The target is a conserved domain protein from Eubacteriales.

Target sequence: MYFSSEYADVQLWKGKSLLTWKKRATFDNYRAPATAALELIRQHGCDMVIDARNGFEDEKEDVEWGFAFLLPEMAKSGCRKVWFIMNEVNDIAEEMDMWTAEFLKYFEVGKVDDPEKIGD

Starting minibinder sequence: QLIKLSLLAQKYFFSKAERYFDNGQIEKAISELEWIAERMKDDDEGLKVFLELGKKYKEEKNNDKFYELVERAYNKVEKEKQ

This is the structural model for those sequences.
């Protein structure tokens, strides 16, 4: 485990940076796990997986931080594809559409409902 | 000015403002609209009027007019997509 908090876990998994959300997070509690996931991408030049099955609506300031900093830095660091793990039925569909559109500016995007569907 | 939001991001945050208003969180709804306004393209002079009206409606506790204002701002964003 590279990083762990009440809100998220971050680890290298199948050669990818896996960010697993556990609980609604804002500001420092949101940005710390996301930054840890970026650190793994910097170290390994790898793709990313975001397990959003416990996903939540983000604070607008954190969305802006993601747009302005996180996504560009991931792209500079060698990430080419991002996987989202999401339940087929969920209550964050509008936010995920918004994020998907922004991620597609930099990355290929895959979506699955089961981590086992993500290959090596 | 900060990062300019895509039209889909603007639509998403307008939806959040509507939910804040529906929950009786008028000040939070107006703050959300103001935040969006700062991140829209430069030719959005009509939105300044919407912000002033929103502030007045909050002071007068006129929820019906506030809902109308939110719908007008949303429709403006949707029209610009075309």
């Amino acid at each position: 485990m590279y990083f762990s908090s009440e809100y998220a876990d971050v680890q290298l998994w199948k050669g990818k940076s896996l960010l697993t959300w556990k609980k609604r997070a804002t500001f420092d509690n949101y940005r710390a796990p996301a930054t840890a996931a970026l650190e793994l991408i910097r170290q390994h030049g790898c793709d990313m997986v975001i397990d959003a099955r416990n996903g939540f609506e983000d604070e607008k300031e954190d969305v802006e931080w993601g747009f302005a900093f996180l996504l560009p830095e991931m792209a500079k660091s060698g990430c080419r594809k991002v996987w989202f793990i999401m339940n087929e039925v969920n209550d964050i569909a509008e936010e995920m559409d918004m994020w998907t559109a922004e991620f597609l500016k930099y990355f290929e995007v895959g979506k699955v409902d089961d981590p086992e569907k993500i290959g090596d | 000015q900060l990062i300019k939001l895509s039209l889909l991001a603007q639509k998403y945050f307008f939806s959040k403002a509507e939910r804040y208003f529906d929950n009786g969180q008028i000040e939070k709804a107006i703050s959300e609209l103001e935040w969006i306004a700062e991140r829209m393209k430069d030719d959005d002079e009509g939105l300044k009027v919407f912000l002033e009206l929103g502030k007045k409606y909050k002071e007068e506790k006129n929820n019906d007019k506030f809902y109308e204002l939110v719908e007008r701002a949303y429709n403006k964003v949707e029209k610009e997509k075309q």

Every structure and outcome here comes from computer prediction, not from laboratory measurement.

Does S15K strengthen binding, given that Ser15, on the binder's first helix, only grazes the target's Glu94? Yes, it strengthens predicted binding. Lys15 forms a salt bridge with Glu94, probably because its long, positive side chain reaches an acid that a short serine can hardly engage. This mutant becomes the baseline.

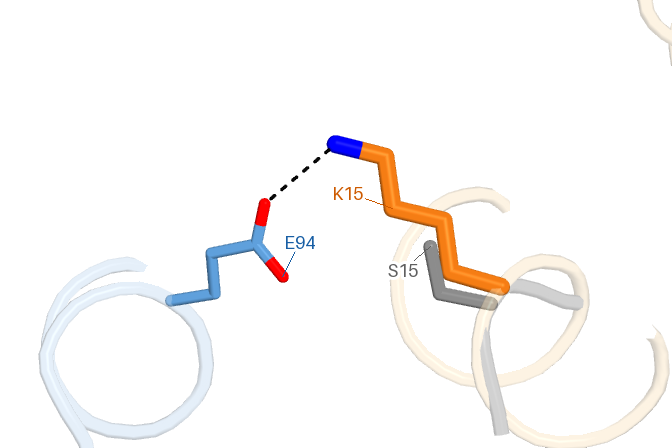
S15K beside the target's Glu94, with the old side chain in gray, the new one in orange and target residues in blue. The close-ups each come from a single predicted structure, whose polar contacts are dashed; only those that persist from model to model count as bonds in the text.

Would you expect Y12V/N62G to help the binder engage? Tyr12, on the first helix, lies against the target's Glu94, Glu95 and Met98 and hydrogen-bonds to Glu95, while the binder's loop residue Asn62 makes no lasting contact.

Yes, the pair is predicted to help greatly, and both mutations join the baseline. Val12 keeps Glu94 and Met98 but gives up Glu95, and Gly62 stays off the interface. The binder's Ala9 loses the target's Phe67, but its Lys11 gains a salt bridge to Glu94, its Phe13 reaches Met98, and its Ile3 gains a backbone hydrogen bond to Glu64. A smaller residue at position 12 may let the helix settle better, though this mutant cannot separate the two mutations.

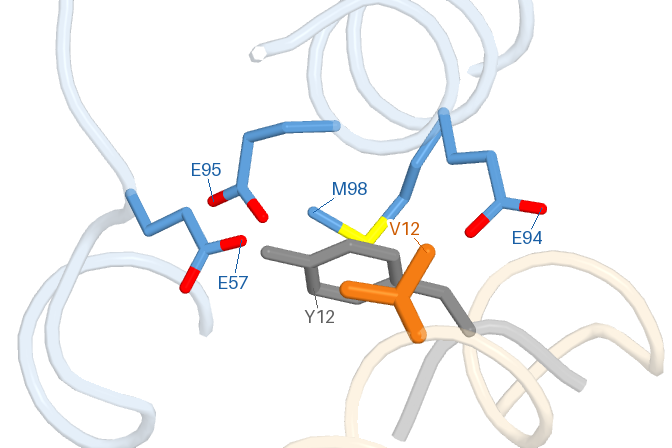
Y12V with the target's Glu57, Glu94, Glu95 and Met98.

Arg39, on the binder's second helix, forms a salt bridge with the target's Glu64. If the binder carried R39Y, would binding get stronger? No, it is predicted to weaken sharply, so the baseline stands. Tyr39 touches and hydrogen-bonds to Glu64, and the binder's Ser31 gains a hydrogen bond to the target's Lys60. However, Glu64 loses its backbone hydrogen bond with the binder's Ile3 and its packing with Trp35. A neutral hydrogen bond seems a poor substitute for the charge pair.

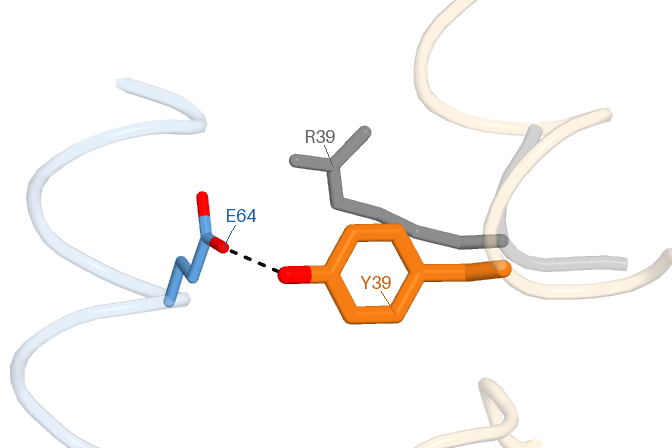
R39Y beside the target's Glu64.

What would you expect from R19Y, which replaces a first-helix arginine paired with the target's Glu57? Probably much weaker binding, according to the prediction, and the baseline keeps Arg19. The mutant cannot be placed reliably on the target, so its contacts cannot be read. Losing the salt bridge is a plausible cause, since tyrosine has no positive charge.

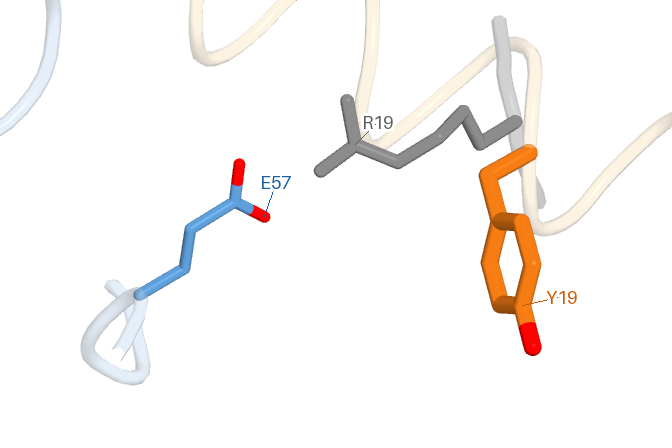
R19Y near the target's Glu57, with the mutant laid onto the baseline's pose.

Is E32V bad news for binding, when Glu32 on the second helix both rests against the target's Lys60 and forms a salt bridge with it? No, the prediction is good news, and Val32 enters the baseline. Valine still touches Lys60, and the binder's Trp35 gains a hydrogen bond to the target's Glu64. Lysine's hydrocarbon stem can suit a nonpolar neighbor, and shedding a negative charge may help against so acidic a surface.

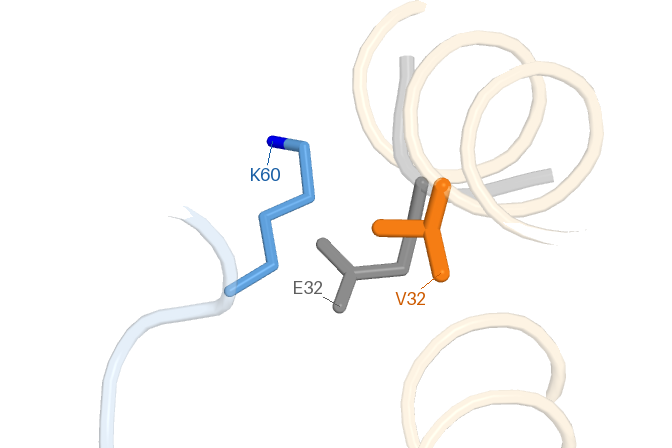
E32V beside the target's Lys60.

Does F13Q/W35Y strengthen binding? Phe13, on the first helix, nestles against the target's Lys60, Val63 and Met98, while Trp35, on the second, touches Lys60 and hydrogen-bonds to Glu64. No, computed binding gets far weaker, and neither mutation is kept. No dependable arrangement of the complex emerges. Polar glutamine and the smaller tyrosine ring may cover this patch poorly, but either could be responsible.

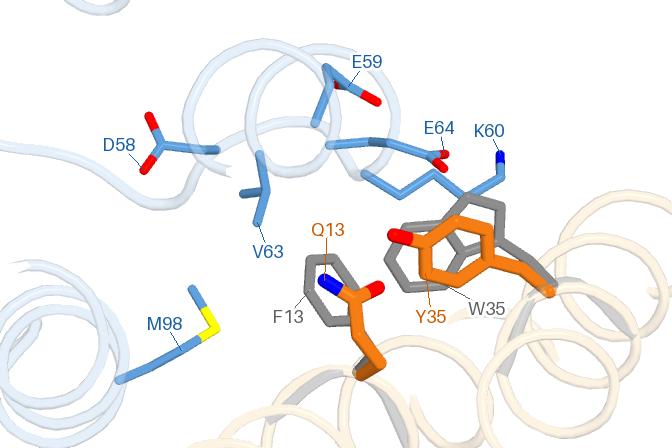
F13Q/W35Y laid onto the baseline's pose, with target residues including Lys60, Val63, Glu64 and Met98.

Would you expect L2K/V12Y to help? The binder's loop residue Leu2 just brushes the target's Glu64, and its Val12 sits against Glu94 and Met98. No, the pair is predicted to hinder engagement badly, and is dropped. Lys2 remains marginal, and Tyr12 recovers its contact and hydrogen bond with the target's Glu95. Meanwhile, the binder's Phe13 loses Met98, and its Lys16 loses both Glu57 and a salt bridge to Glu95. Together with Y12V/N62G, this suggests that tyrosine crowds its neighbors, although neither mutant isolates it.

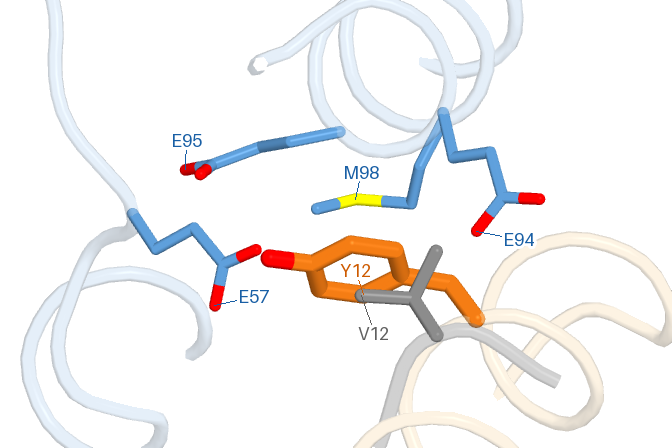
V12Y with the target's Glu57, Glu94, Glu95 and Met98.

Lys16, on the first helix, lies along the target's Glu57, hydrogen-bonds to the backbone of Asp58 and pairs with Glu95. If the binder carried K16G, would it hold on more tightly? No, its modelled binding would weaken greatly, so Lys16 stays. Glycine makes no lasting contact, the binder's Leu8 loses the target's Asp97, and its Trp35 loses the hydrogen bond to Glu64. Lysine probably ties two stretches of the target together, and glycine may also loosen the helix.

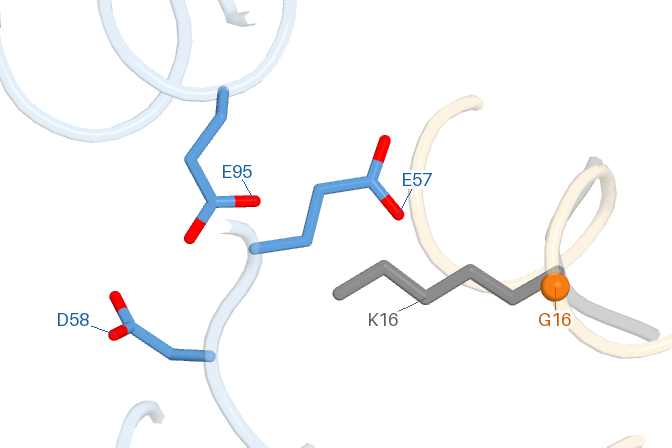
K16G with the target's Glu57, Asp58 and Glu95.

What, if anything, should F13M/K15R do? The binder's Phe13 contacts the target's Lys60, Val63 and Met98, and its Lys15 pairs with Glu94. The expected result is far weaker binding, leaving the baseline unchanged. There is no trustworthy placement from which to explain it. Flexible methionine may not replace a flat ring, or arginine may fit less well than lysine despite sharing its charge.

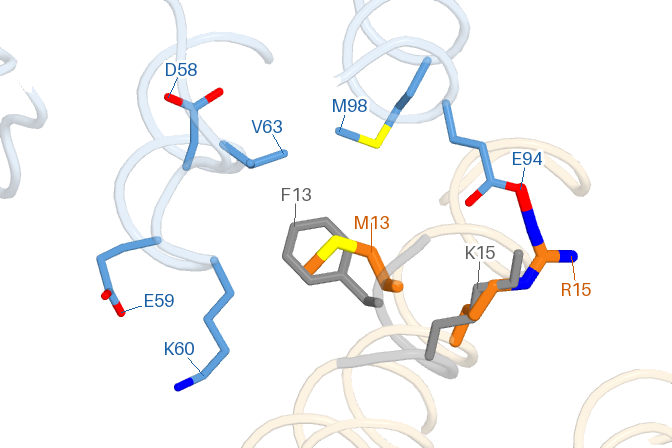
F13M/K15R with target residues including Lys60, Val63, Glu94 and Met98.

Is A9W bad news, at a first-helix position where alanine touches the target's Met98? Yes, it is very bad news for predicted binding, and Ala9 stays. Trp9 still touches Met98, and the binder's Phe13 and Lys15 add packing against the target's Glu59 and Glu94, respectively. But the binder's Ile3 comes away from Glu64, Phe67 and Ala68, suggesting that the bulky ring displaces the nearby loop.

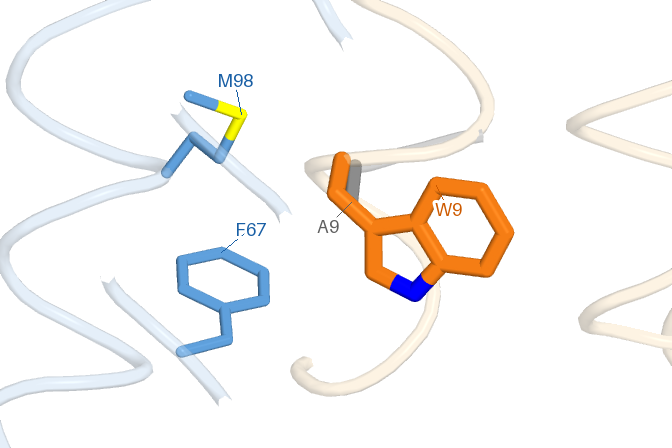
A9W with the target's Phe67 and Met98.

Does I3K strengthen binding, replacing the loop isoleucine that rests on the target's Glu64, Phe67 and Ala68? No, predicted binding gets much weaker, and the baseline holds. Lys3 hydrogen-bonds to the backbone of Phe67 and forms a salt bridge with the target's Glu102. These polar links apparently cannot repay the loss of hydrophobic packing.

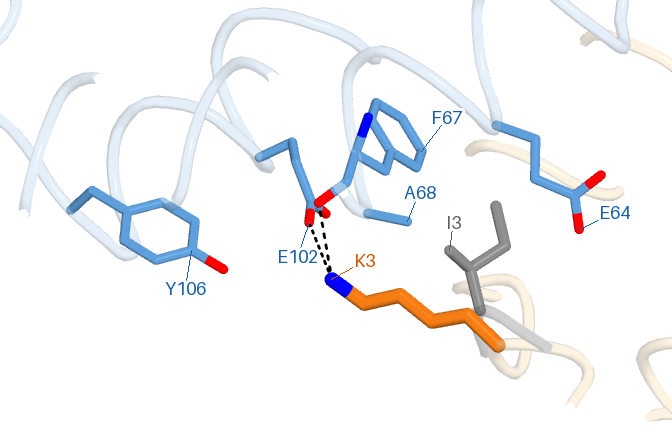
I3K with the target's Glu64, Phe67, Ala68, Glu102 and Tyr106.

Would you expect L8W/F13W to help? On the first helix, Leu8 touches the target's Asp97 and Met98, while Phe13 touches Lys60, Val63 and Met98. No, the computation says it should hinder engagement severely, and neither mutation is retained. Trp13 keeps the same partners, but Trp8 holds only Asp97, and the binder's Lys16 loses the target's Glu57 and Asp58. The added bulk may shift the helix, though we cannot say which ring matters more.

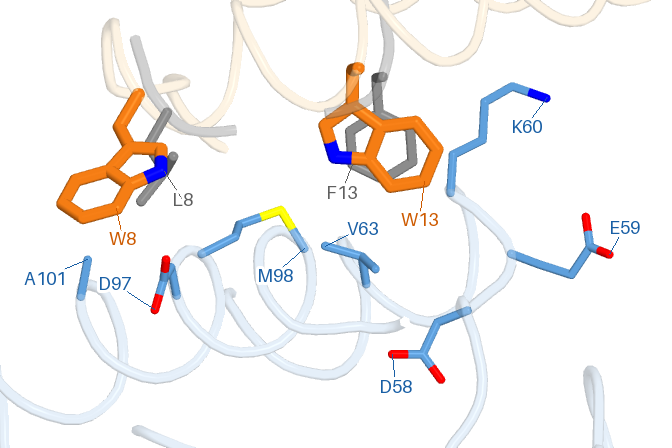
L8W/F13W with target residues including Asp58, Lys60, Val63, Asp97 and Met98.

If the binder carried K16N, changing the lysine that links the target's Glu57, Asp58 and Glu95, would binding get stronger? No, it is predicted to weaken greatly, and Lys16 again stays. The mutant has no reliable position on the target. Asparagine can hydrogen-bond, but like glycine it lacks the reach and charge that this site appears to need.

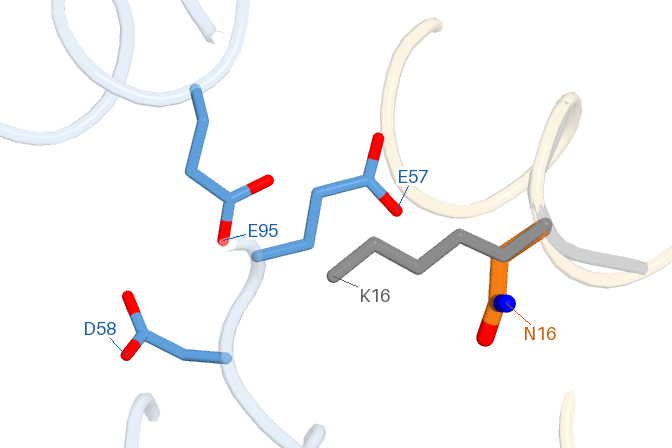
K16N laid onto the baseline's pose, with the target's Glu57, Asp58 and Glu95.

What would you expect of K15T/S31Q? The binder's Lys15 pairs with the target's Glu94, while Ser31, on its second helix, only skims Lys60. The prediction is weaker binding, so the pair is set aside. Neither new residue keeps a contact, and the binder's Trp35 loses its hydrogen bond to the target's Glu64. The missing salt bridge is a likely contributor, given the gain from S15K alone, but Gln31 may share the blame.

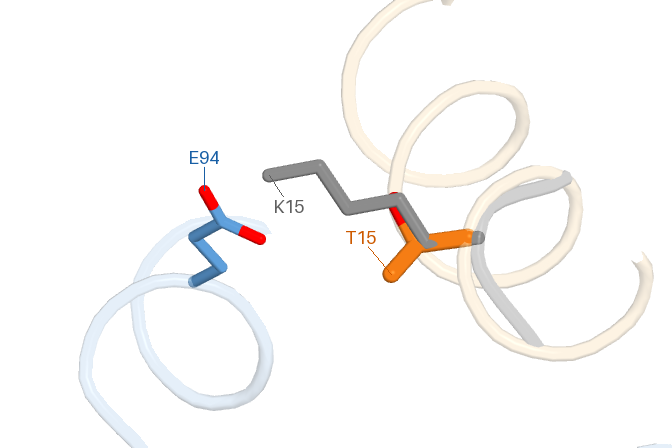
K15T beside the target's Glu94.

Is K16A/R19K bad news for binding? The binder's Lys16 engages the target's Glu57, Asp58 and Glu95, and its Arg19 also pairs with Glu57. Yes, computed binding suffers heavily, and the baseline remains. The placement is too uncertain to give contacts. Alanine removes length and charge, as glycine and asparagine do at position 16, so whether lysine could serve at position 19 remains open.

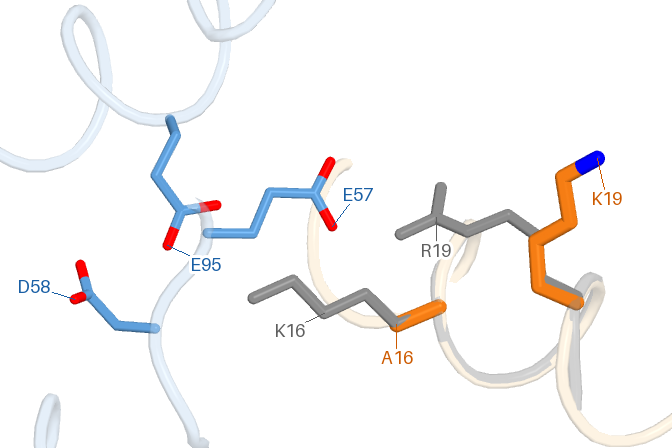
K16A/R19K laid onto the baseline's pose, with the target's Glu57, Asp58 and Glu95.

Does I3L/R19Y strengthen binding, when the binder's Ile3 lies on the target's Glu64, Phe67 and Ala68 and its Arg19 pairs with Glu57? No, modelled binding gets far weaker, and neither mutation is kept. Leu3 retains only Phe67, and Tyr19 makes no lasting contact. The binder's Val12 and Lys15 add packing against Glu95 and Glu94, respectively, but its Leu8 loses Asp97 and its Trp35 loses the hydrogen bond to Glu64. R19Y is very costly alone, so leucine's share is unclear.

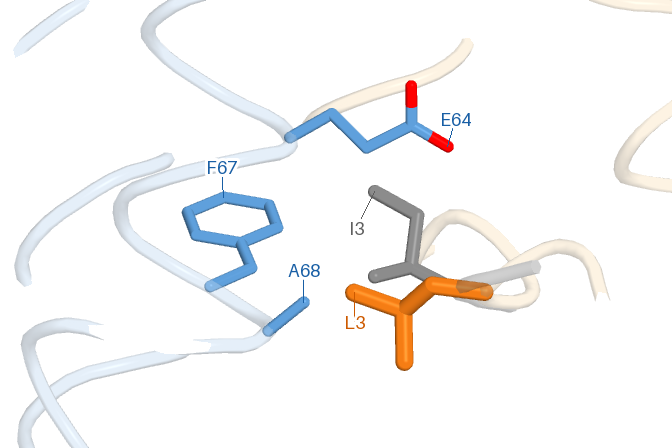
I3L with the target's Glu64, Phe67 and Ala68.

The best design overall carries Y12V/S15K/E32V/N62G. Its interface is modelled with confidence, and it is predicted to bind far better than the starting design.

Final sequence: QLIKLSLLAQKVFFKKAERYFDNGQIEKAISVLEWIAERMKDDDEGLKVFLELGKKYKEEKGNDKFYELVERAYNKVEKEKQ

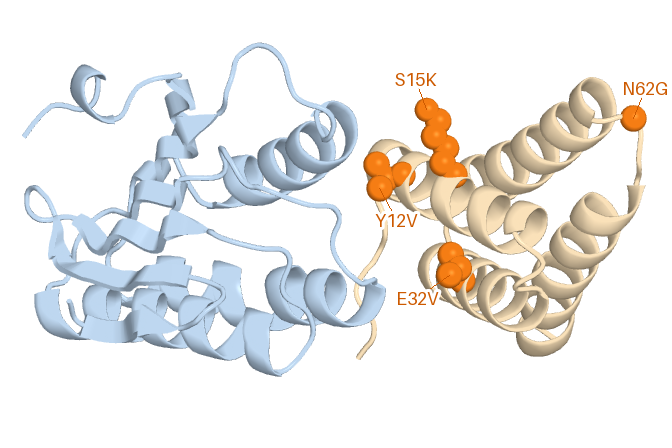
The whole final complex, with the target in pale blue, the binder in pale orange and the side chains that differ from the start as orange spheres.

What, then, does this target want from a binder? The predictions favor long, positive side chains facing its acids: binder Lys11 and Lys15 at Glu94, Lys16 between Glu57, Asp58 and Glu95, Arg19 at Glu57, and Arg39 at Glu64. They also favor closely fitted nonpolar side chains. The binder's Ile3 lies on the target's Phe67 and Ala68, its Leu8, Ala9, Val12 and Phe13 gather around Met98, and its Phe13, Val32 and Trp35 meet Lys60, where valine is preferred even to a salt-bridging glutamate.

The predictions argue against neutral replacements at binder positions 15, 16, 19 and 39, lysine at position 3 and tryptophan at position 9. Less directly, because the evidence comes from paired mutations, they discourage larger residues at positions 8 and 12 and the replacement of Phe13 or Trp35. They favor a new hydrogen bond or salt bridge chiefly when the contacts around it survive.